Designing a minibinder against CarD

CarD is a bacterial transcription factor that binds RNA polymerase. The site considered here is largely helical, with strand and loop residues alongside, and it mixes aromatic and other nonpolar side chains with charged ones, most of them positive.

Target sequence: MAVYPAHGVGLIEAIESQTIGGVDQSFYVMRILDNDMTIMIPTANSDNVGLRAIISADEVDKVITILKERDITITPQTWNRRYRDYMDKIKTGSVFEVSVVLRDLYLLRADKDLSYGERKMLDTAKNLLIKEISLAKEIDEQEVELQIEEIFS

Starting binder, 68 residues: SRRLRAYLAMLEAGDDDLSGFTRAQFSRLFDLALASYVFYDNFTPEEQREFDRAFERQNAGYQKAFDQ

Predicted structure:
Amino acid sequence: MAVYPAHGVGLIEAIESQTIGGVDQSFYVMRILDNDMTIMIPTANSDNVGLRAIISADEVDKVITILKERDITITPQTWNRRYRDYMDKIKTGSVFEVSVVLRDLYLLRADKDLSYGERKMLDTAKNLLIKEISLAKEIDEQEVELQIEEIFS
Amino acid sequence: SRRLRAYLAMLEAGDDDLSGFTRAQFSRLFDLALASYVFYDNFTPEEQREFDRAFERQNAGYQKAFDQ
């Protein structure tokens, strides 16, 4: 199991070789669990594109700590600026940056109706966390979702 | 990824304000934008400008369709 930025958790199903320009290259064949899309990632380039292992159970505890933080300021911003800032965080591939996005959006939802883009971003971040936490802790996705909702209830 | 081309192509299919897009099309548009943005720092300056224009148009479409 591995995690790819913005796409989430996937299963490396194979390593395939292809000859491109007279040079043999190997690729991870990865199936994204969320949508069954298949991507091919050059093995030589995997660290550069942010491919990583699933987080540990201790790292899940850190995710939960981030989600519970309340001593934060959410500044008013246009949706374009907020969307851009959240996309920047998600493209890092860091589960902790995704946790910050989710926390901020849940807290914002308590104060106002979210725009379409804000709701979509919240769902995206939540799904990324649910899938990774579920695999890291071997807990059903539905139970992970309930735990997250309880944090913000 | 060729995500930028897919994103731009989807926007080209719509009116300027995206008034004809369904909820499913707006949802797919969001996903394509995010998938494309993962590679933004590797875009050429022209590709970055293309993305920025498309993103602004997309968000204007959301405001008209959902957010008044």

All structures and binding outcomes here are computed predictions, and none comes from an experiment. The binder faces CarD mainly with its second and third helices. Each candidate is made from the current lead, the best design so far, and compared with it. Mutations always refer to the binder.

1. Is predicted binding to CarD diminished in the Arg23Tyr/Phe26Gly variant? No; it is enhanced, and this candidate becomes the current lead. On the binder's second helix, Arg23 sits near the target's Arg119, positive beside positive. Tyrosine removes that likely repulsion, rests against target Tyr116 and forms a backbone hydrogen bond with it. Gly26 gives up most of the old ring's contact with Tyr116, while binder Ser27 gains packing against target Lys120 and binder Leu34 reaches target Ala6. The helix may settle more closely, though this comparison cannot divide the credit.

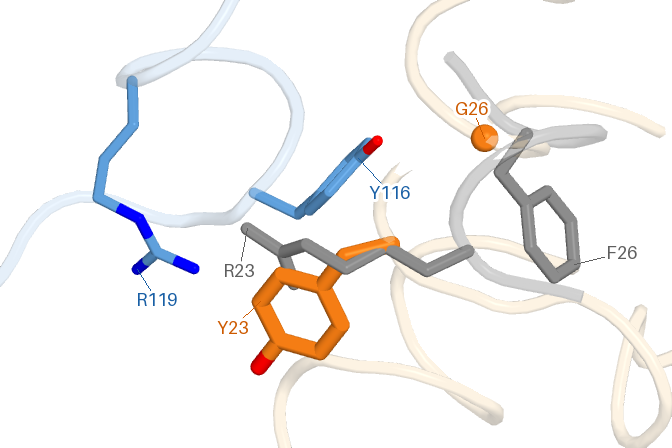
Arg23Tyr/Phe26Gly, with old side chains in gray, new ones in orange, and target residues Tyr116 and Arg119 in blue. In every panel, a dashed line is a polar contact in that particular model; the discussion ignores those that don't recur across predictions.

2. Does Phe55Met reduce predicted binding? No, it increases it, and Met55 is carried forward. On the third helix, the phenylalanine lies against the target's Tyr83 and Met87. Methionine keeps only the Met87 contact, and binder Gln58 recovers a hydrogen bond to Tyr83 that it has in the starting design. A slimmer, flexible side chain may cover the nonpolar surface while leaving its neighbor room to bond.

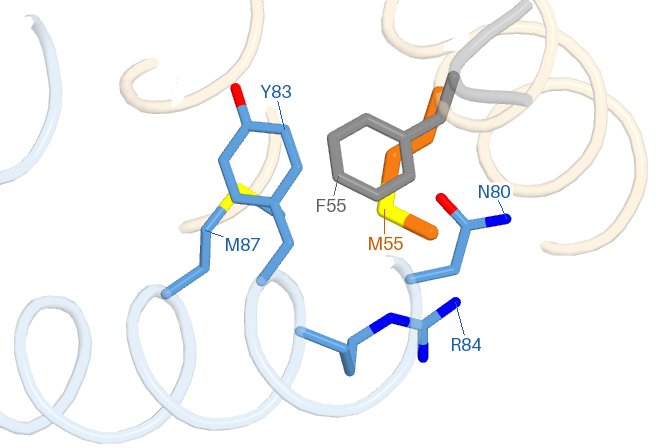
Phe55Met beside target Tyr83, Arg84 and Met87.

3. Does Phe30Tyr/Met55Ala improve modelled binding? No, it makes it much worse. Binder Phe30, on the second helix, nestles among the target's Tyr83, Lys120 and Met121, while binder Met55 covers target Met87. The candidate cannot be placed reliably on CarD, so its new contacts are unknown. Burying a hydroxyl at position 30 could be costly, as could leaving a gap at 55.

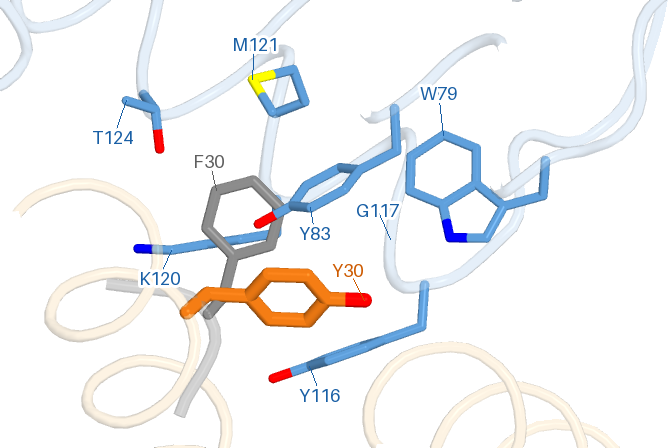
Phe30Tyr among target Tyr83, Lys120, Met121 and their neighbors.

4. Is computed binding diminished in the Asp31Phe/Asp52Gly variant? Yes, greatly, and no dependable arrangement of the complex emerges. In the current lead, Asp31 on the second helix forms a salt bridge with target Lys120, and Asp52 on the third does so with target Arg84. Neither replacement can pair with a positive charge, and glycine may also loosen its helix. Either change could account for the loss.

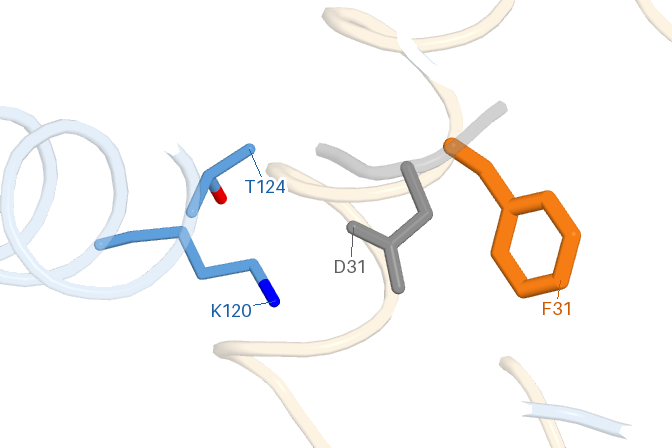
Asp31Phe near target Lys120 and Thr124, with the variant overlaid on the earlier design's pose.

5. Does Gly26Phe reduce predicted binding? Yes, sharply. Gly26 only grazes target Tyr116, and the restored ring finds no stable partner on CarD. Binder Tyr23 and Ser27 lose their backbone hydrogen bonds to Tyr116, and binder Phe66 loses its packing there. New contacts elsewhere, with the target's Tyr116, Gly117 and Thr124, do not compensate. With Tyr23 present, glycine seems valuable for the room it leaves.

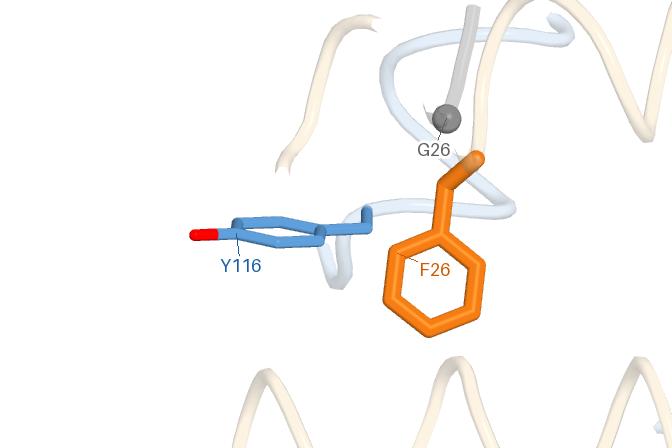
Gly26Phe next to target Tyr116.

6. Is Leu34Ala expected to improve binding? No, it is predicted to make binding much worse. From the second helix, leucine reaches a nonpolar patch formed by the target's Ala6, Met87 and Ile90. The alanine variant has no trustworthy placement, but a methyl group is probably too short to cover that patch and keep water away from it.

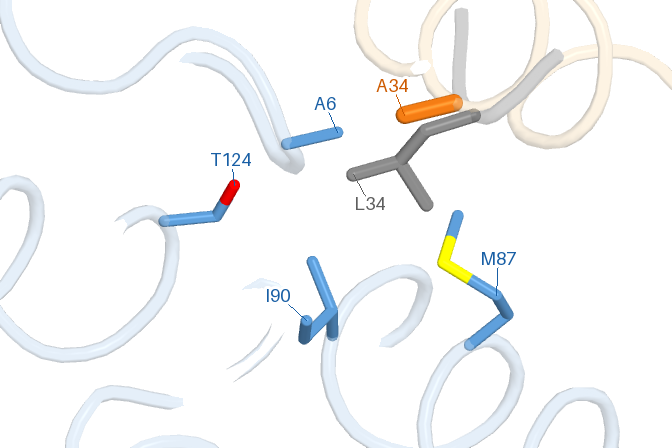
Leu34Ala facing target Ala6, Met87 and Ile90.

7. Is modelled binding diminished in the Tyr23Glu/Gly26Phe variant? Yes, severely. The current lead meets target Tyr116 with the ring of Tyr23 and a backbone hydrogen bond; how this candidate sits is uncertain. Glutamate might seem a good partner for the nearby target Arg119, but it arrives with Phe26, which is damaging alone and could explain the result.

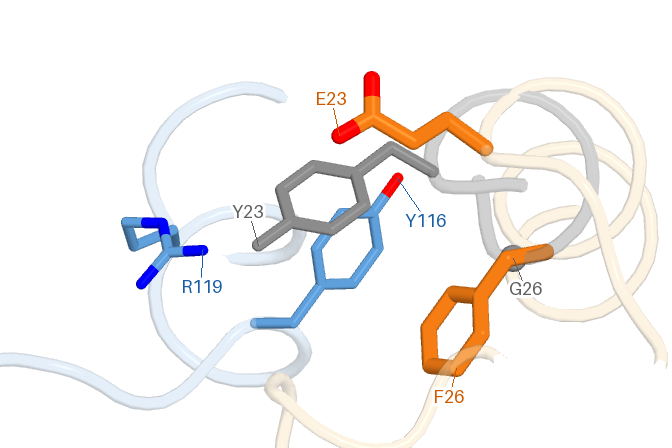
Tyr23Glu/Gly26Phe with target Tyr116 and Arg119.

8. Does Leu34Phe/Phe66Leu reduce computed binding? Yes, by a wide margin, leaving no credible model of the complex. Phenylalanine may be too bulky where binder Leu34 fits against the target's Ala6, Met87 and Ile90. Near the end of the third helix, leucine may fail to reproduce the aromatic packing of Phe66 against target Tyr116. Both positions stay nonpolar, which suggests that shape matters for at least one.

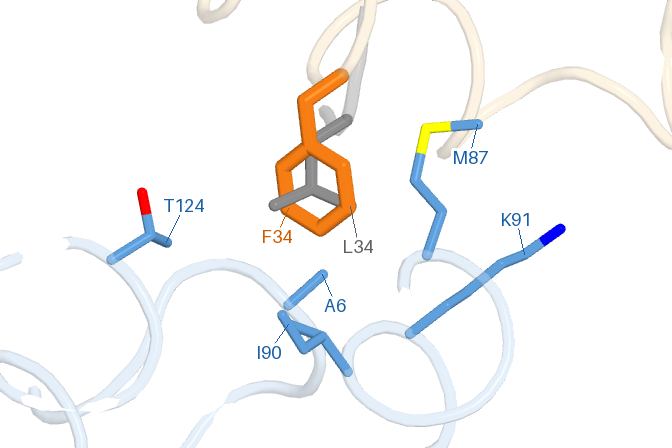
Leu34Phe among target Ala6, Met87, Ile90 and Lys91.

9. Does Gly26Phe/Glu56Ala improve predicted binding? No, it makes it far worse. In the current lead, Gly26 skims target Tyr116, and Glu56 on the third helix scarcely reaches target Asn80. The candidate's own contacts cannot be established. Crowding from Phe26 is again a plausible cause, so little can be learned about Ala56.

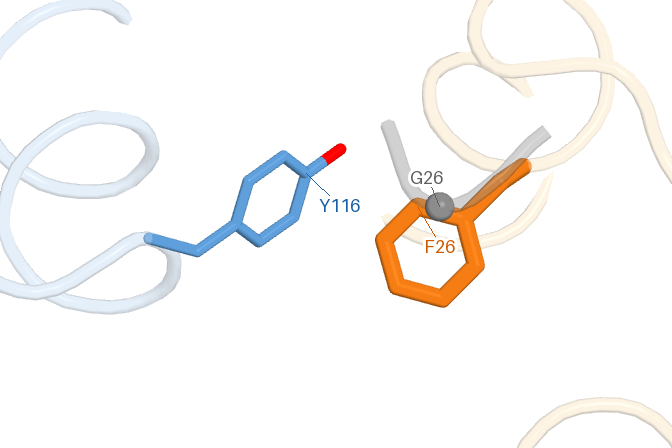
Gly26Phe beside target Tyr116, with the variant superimposed on the earlier design's pose.

10. Is predicted binding diminished in the Asp52Gln/Glu56Ser variant? Yes, heavily, and the binder's position becomes uncertain. Both mutations take negative charge from the third helix. Glutamine can form hydrogen bonds but cannot replace the salt bridge from Asp52 to target Arg84. That seems a likelier cause than losing Glu56's faint contact with target Asn80, although neither mutation is tested alone.

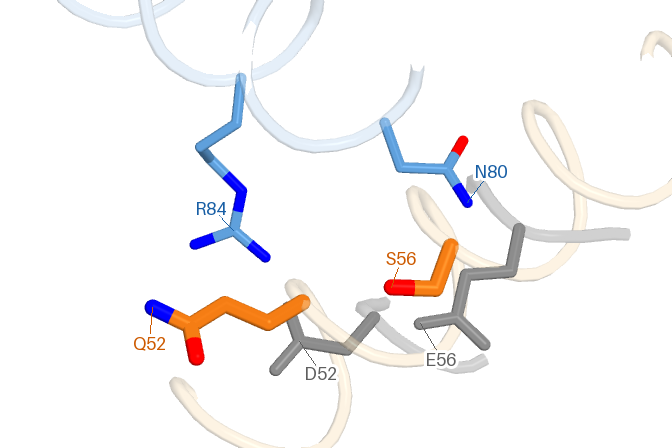
Asp52Gln/Glu56Ser near target Asn80 and Arg84, with the variant overlaid on the earlier design's pose.

11. Does Phe30Met/Tyr62Phe reduce modelled binding? No, it increases it, and both mutations join the current lead. Met30 keeps the old ring's contacts with the target's Tyr83 and Lys120, and meets Gly117 in place of Met121. On the third helix, Phe62 rests against target Tyr116 as the tyrosine does. Flexible methionine may follow the surface better, and shedding a hydroxyl may make the ring at 62 easier to bury, but their contributions cannot be separated.

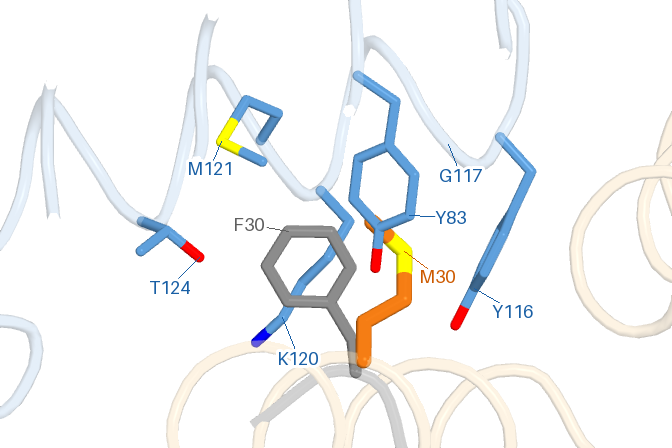
Phe30Met among target Tyr83, Gly117, Lys120 and Met121.

12. Does Asn59Leu improve computed binding? No, it makes it much worse. This third-helix asparagine touches the target's Trp79 and Tyr83 and hydrogen bonds to its Asn80. Leucine lies against Asn80 and Tyr83 without that bond, and binder Gln58 loses its bond to Tyr83. Binder Tyr37 gains a hydrogen bond to target Arg84 and binder Met55 gains contact with target Met87, but the lost polar interactions appear to matter more.

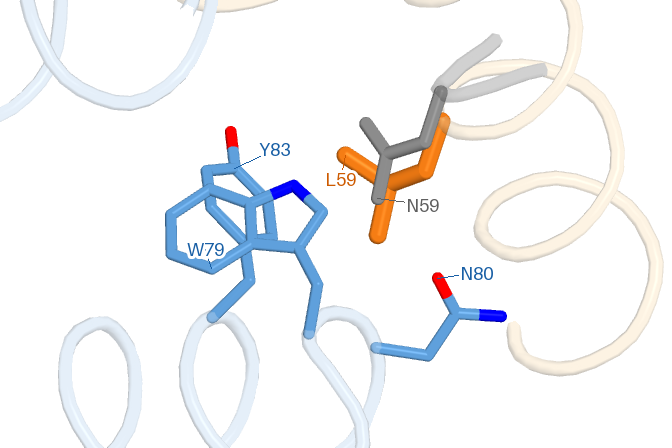
Asn59Leu beside target Trp79, Asn80 and Tyr83.

13. Is expected binding diminished in the Ala35Trp/Tyr37Asn variant? Yes, greatly, with no reliable bound structure to inspect. On the second helix, Ala35 only brushes target His7, whereas Tyr37 spreads across the target's Arg84, Met87, Asp88 and Lys91 and hydrogen bonds to Asp88. Asparagine probably cannot span that surface, though the large tryptophan may also interfere.

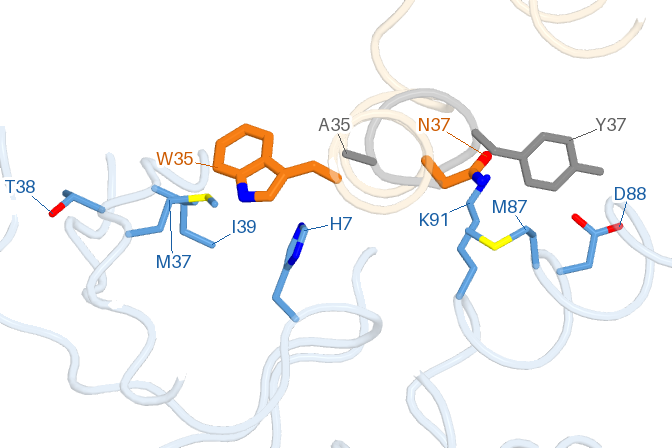
Ala35Trp/Tyr37Asn with target His7, Met87, Asp88 and Lys91.

14. Does Arg3Gln/Asn59Leu reduce predicted binding? Yes, steeply. Arg3, on the first helix, has only a glancing contact with the target's His7 and Ile39, and glutamine makes no lasting one. Leu59 now touches target Trp79 as well as Asn80 and Tyr83, yet the hydrogen bonds from binder positions 58 and 59 are again missing. The resemblance to candidate 12 points to Leu59 as the main cause.

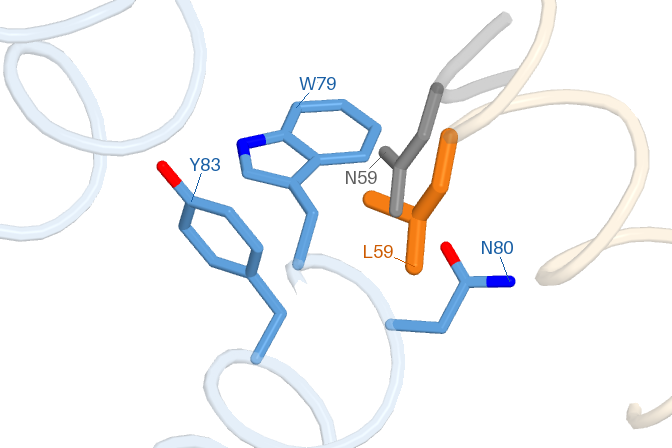
Asn59Leu in this candidate, with target Trp79, Asn80 and Tyr83.

15. Does Ser27Ala/Gln58Met improve modelled binding? No, it makes it worse. On the second helix, Ala27 keeps the backbone hydrogen bond to target Tyr116 and the packing against target Lys120, but lacks serine's hydrogen bond to that lysine. On the third, Met58 trades a hydrogen bond to target Tyr83 for packing, and binder Asn59 loses contact with that ring. Either missing bond could contribute.

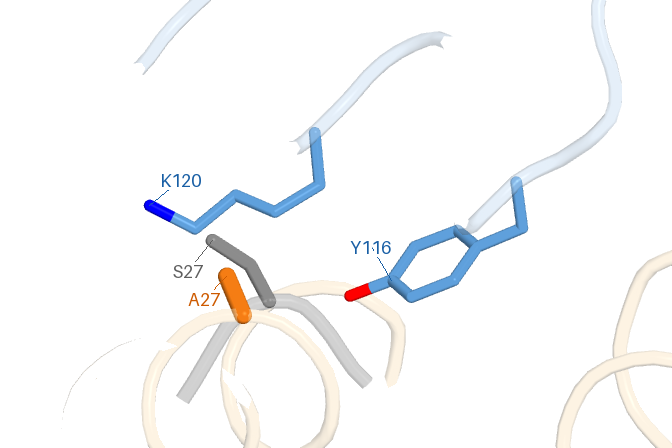
Ser27Ala near target Tyr116 and Lys120.

16. Is computed binding diminished in the Asp31Gln variant? Yes, drastically, and the candidate finds no convincing position on CarD. Glutamine is still polar, but it is longer than aspartate and lacks the charge for a salt bridge with target Lys120. This single mutation suggests that the charge pair is important, in keeping with candidate 4.

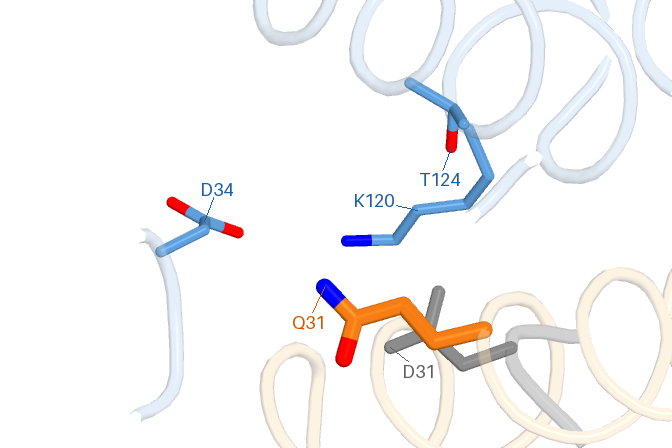
Asp31Gln with target Asp34, Lys120 and Thr124.

17. Does Tyr23Glu reduce predicted binding? Yes, it reduces it. Glutamate retains the packing and the backbone hydrogen bond with target Tyr116, so the contacts do not explain the decline. An aromatic ring may simply offer Tyr116 a better surface, and no salt bridge to target Arg119 appears in return.

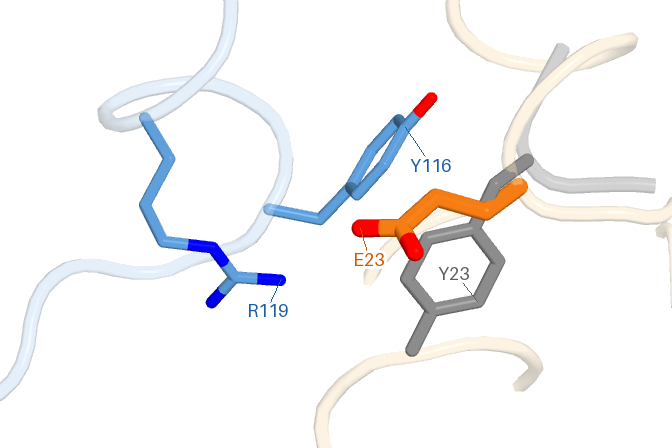
Tyr23Glu beside target Tyr116 and Arg119.

18. Does Ala35Glu improve modelled binding? No, it is roughly neutral, and the current lead keeps alanine. The longer glutamate lies against target His7, which alanine hardly reaches. This position seems to be at the rim of the interface, where extra contact may only offset the cost of restraining a flexible, charged side chain.

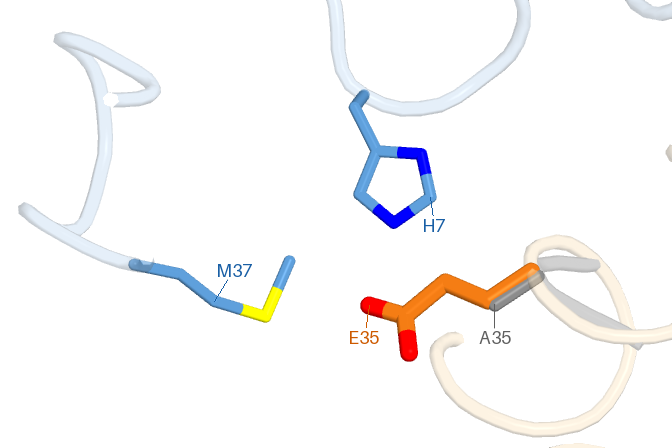
Ala35Glu near target His7 and Met37.

19. Is predicted binding diminished in the Ser27Asp/Tyr37Arg variant? Yes, strongly, and its placement is unresolved. Aspartate could in principle pair with target Lys120, but may not fit where the smaller serine hydrogen bonds. Arginine could pair with target Asp88, but it removes Tyr37's broad ring and brings positive charge toward the target's Arg84 and Lys91. Either mutation may be responsible.

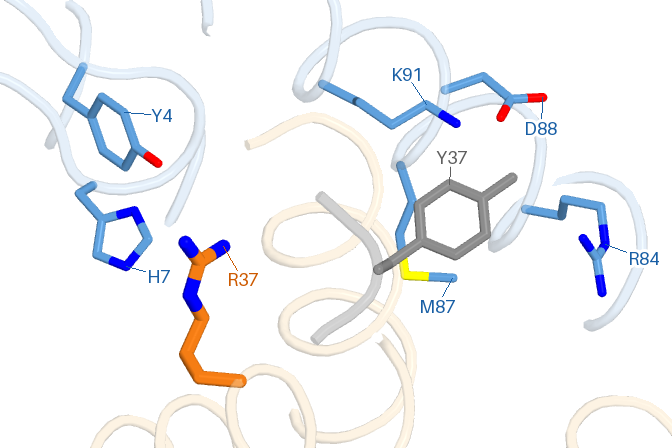
Tyr37Arg near target Arg84, Met87, Asp88 and Lys91, with the variant overlaid on the earlier design's pose.

The best design overall is candidate 11, which carries Arg23Tyr/Phe26Gly/Phe30Met/Phe55Met/Tyr62Phe. It is predicted to bind far better than the starting design, and its interface is modelled with confidence.

Final binder sequence: SRRLRAYLAMLEAGDDDLSGFTYAQGSRLMDLALASYVFYDNFTPEEQREFDRAMERQNAGFQKAFDQ

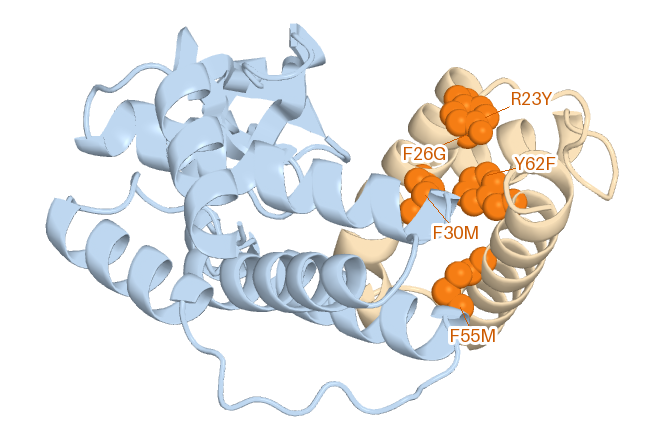
The whole final complex, with the target in pale blue, the binder in pale orange and side chains that differ from the start as orange spheres.

The predictions favor a binder that surrounds the target's Tyr116 with aromatic rings, here Tyr23, Phe62 and Phe66, while Gly26 leaves room for a close approach. Across the middle of the site they favor leucine at binder position 34, against the target's Ala6, Met87 and Ile90, and flexible methionine at 55, which in the final design touches target Tyr83. Binder Met30 and Phe62 are supported only as a pair. Binder Tyr37 supplies broad packing and a hydrogen bond to target Asp88, though neither it nor Phe66 is changed alone.

Around this core, the predictions favor acidic side chains opposite CarD's positive charges: binder Asp31, Asp52 and Asp41 pair with target Lys120, Arg84 and Lys91, respectively. The evidence is clearest for Asp31, and Asp41 is untested. They also favor hydrogen-bonding side chains, especially binder Asn59 opposite target Asn80 and, less certainly, binder Ser27 and Gln58. The binder changes to avoid are a bulky ring at 26, glutamate at 23, loss of charge at 31, a shortened side chain at 34, and nonpolar replacements for these hydrogen-bonding residues.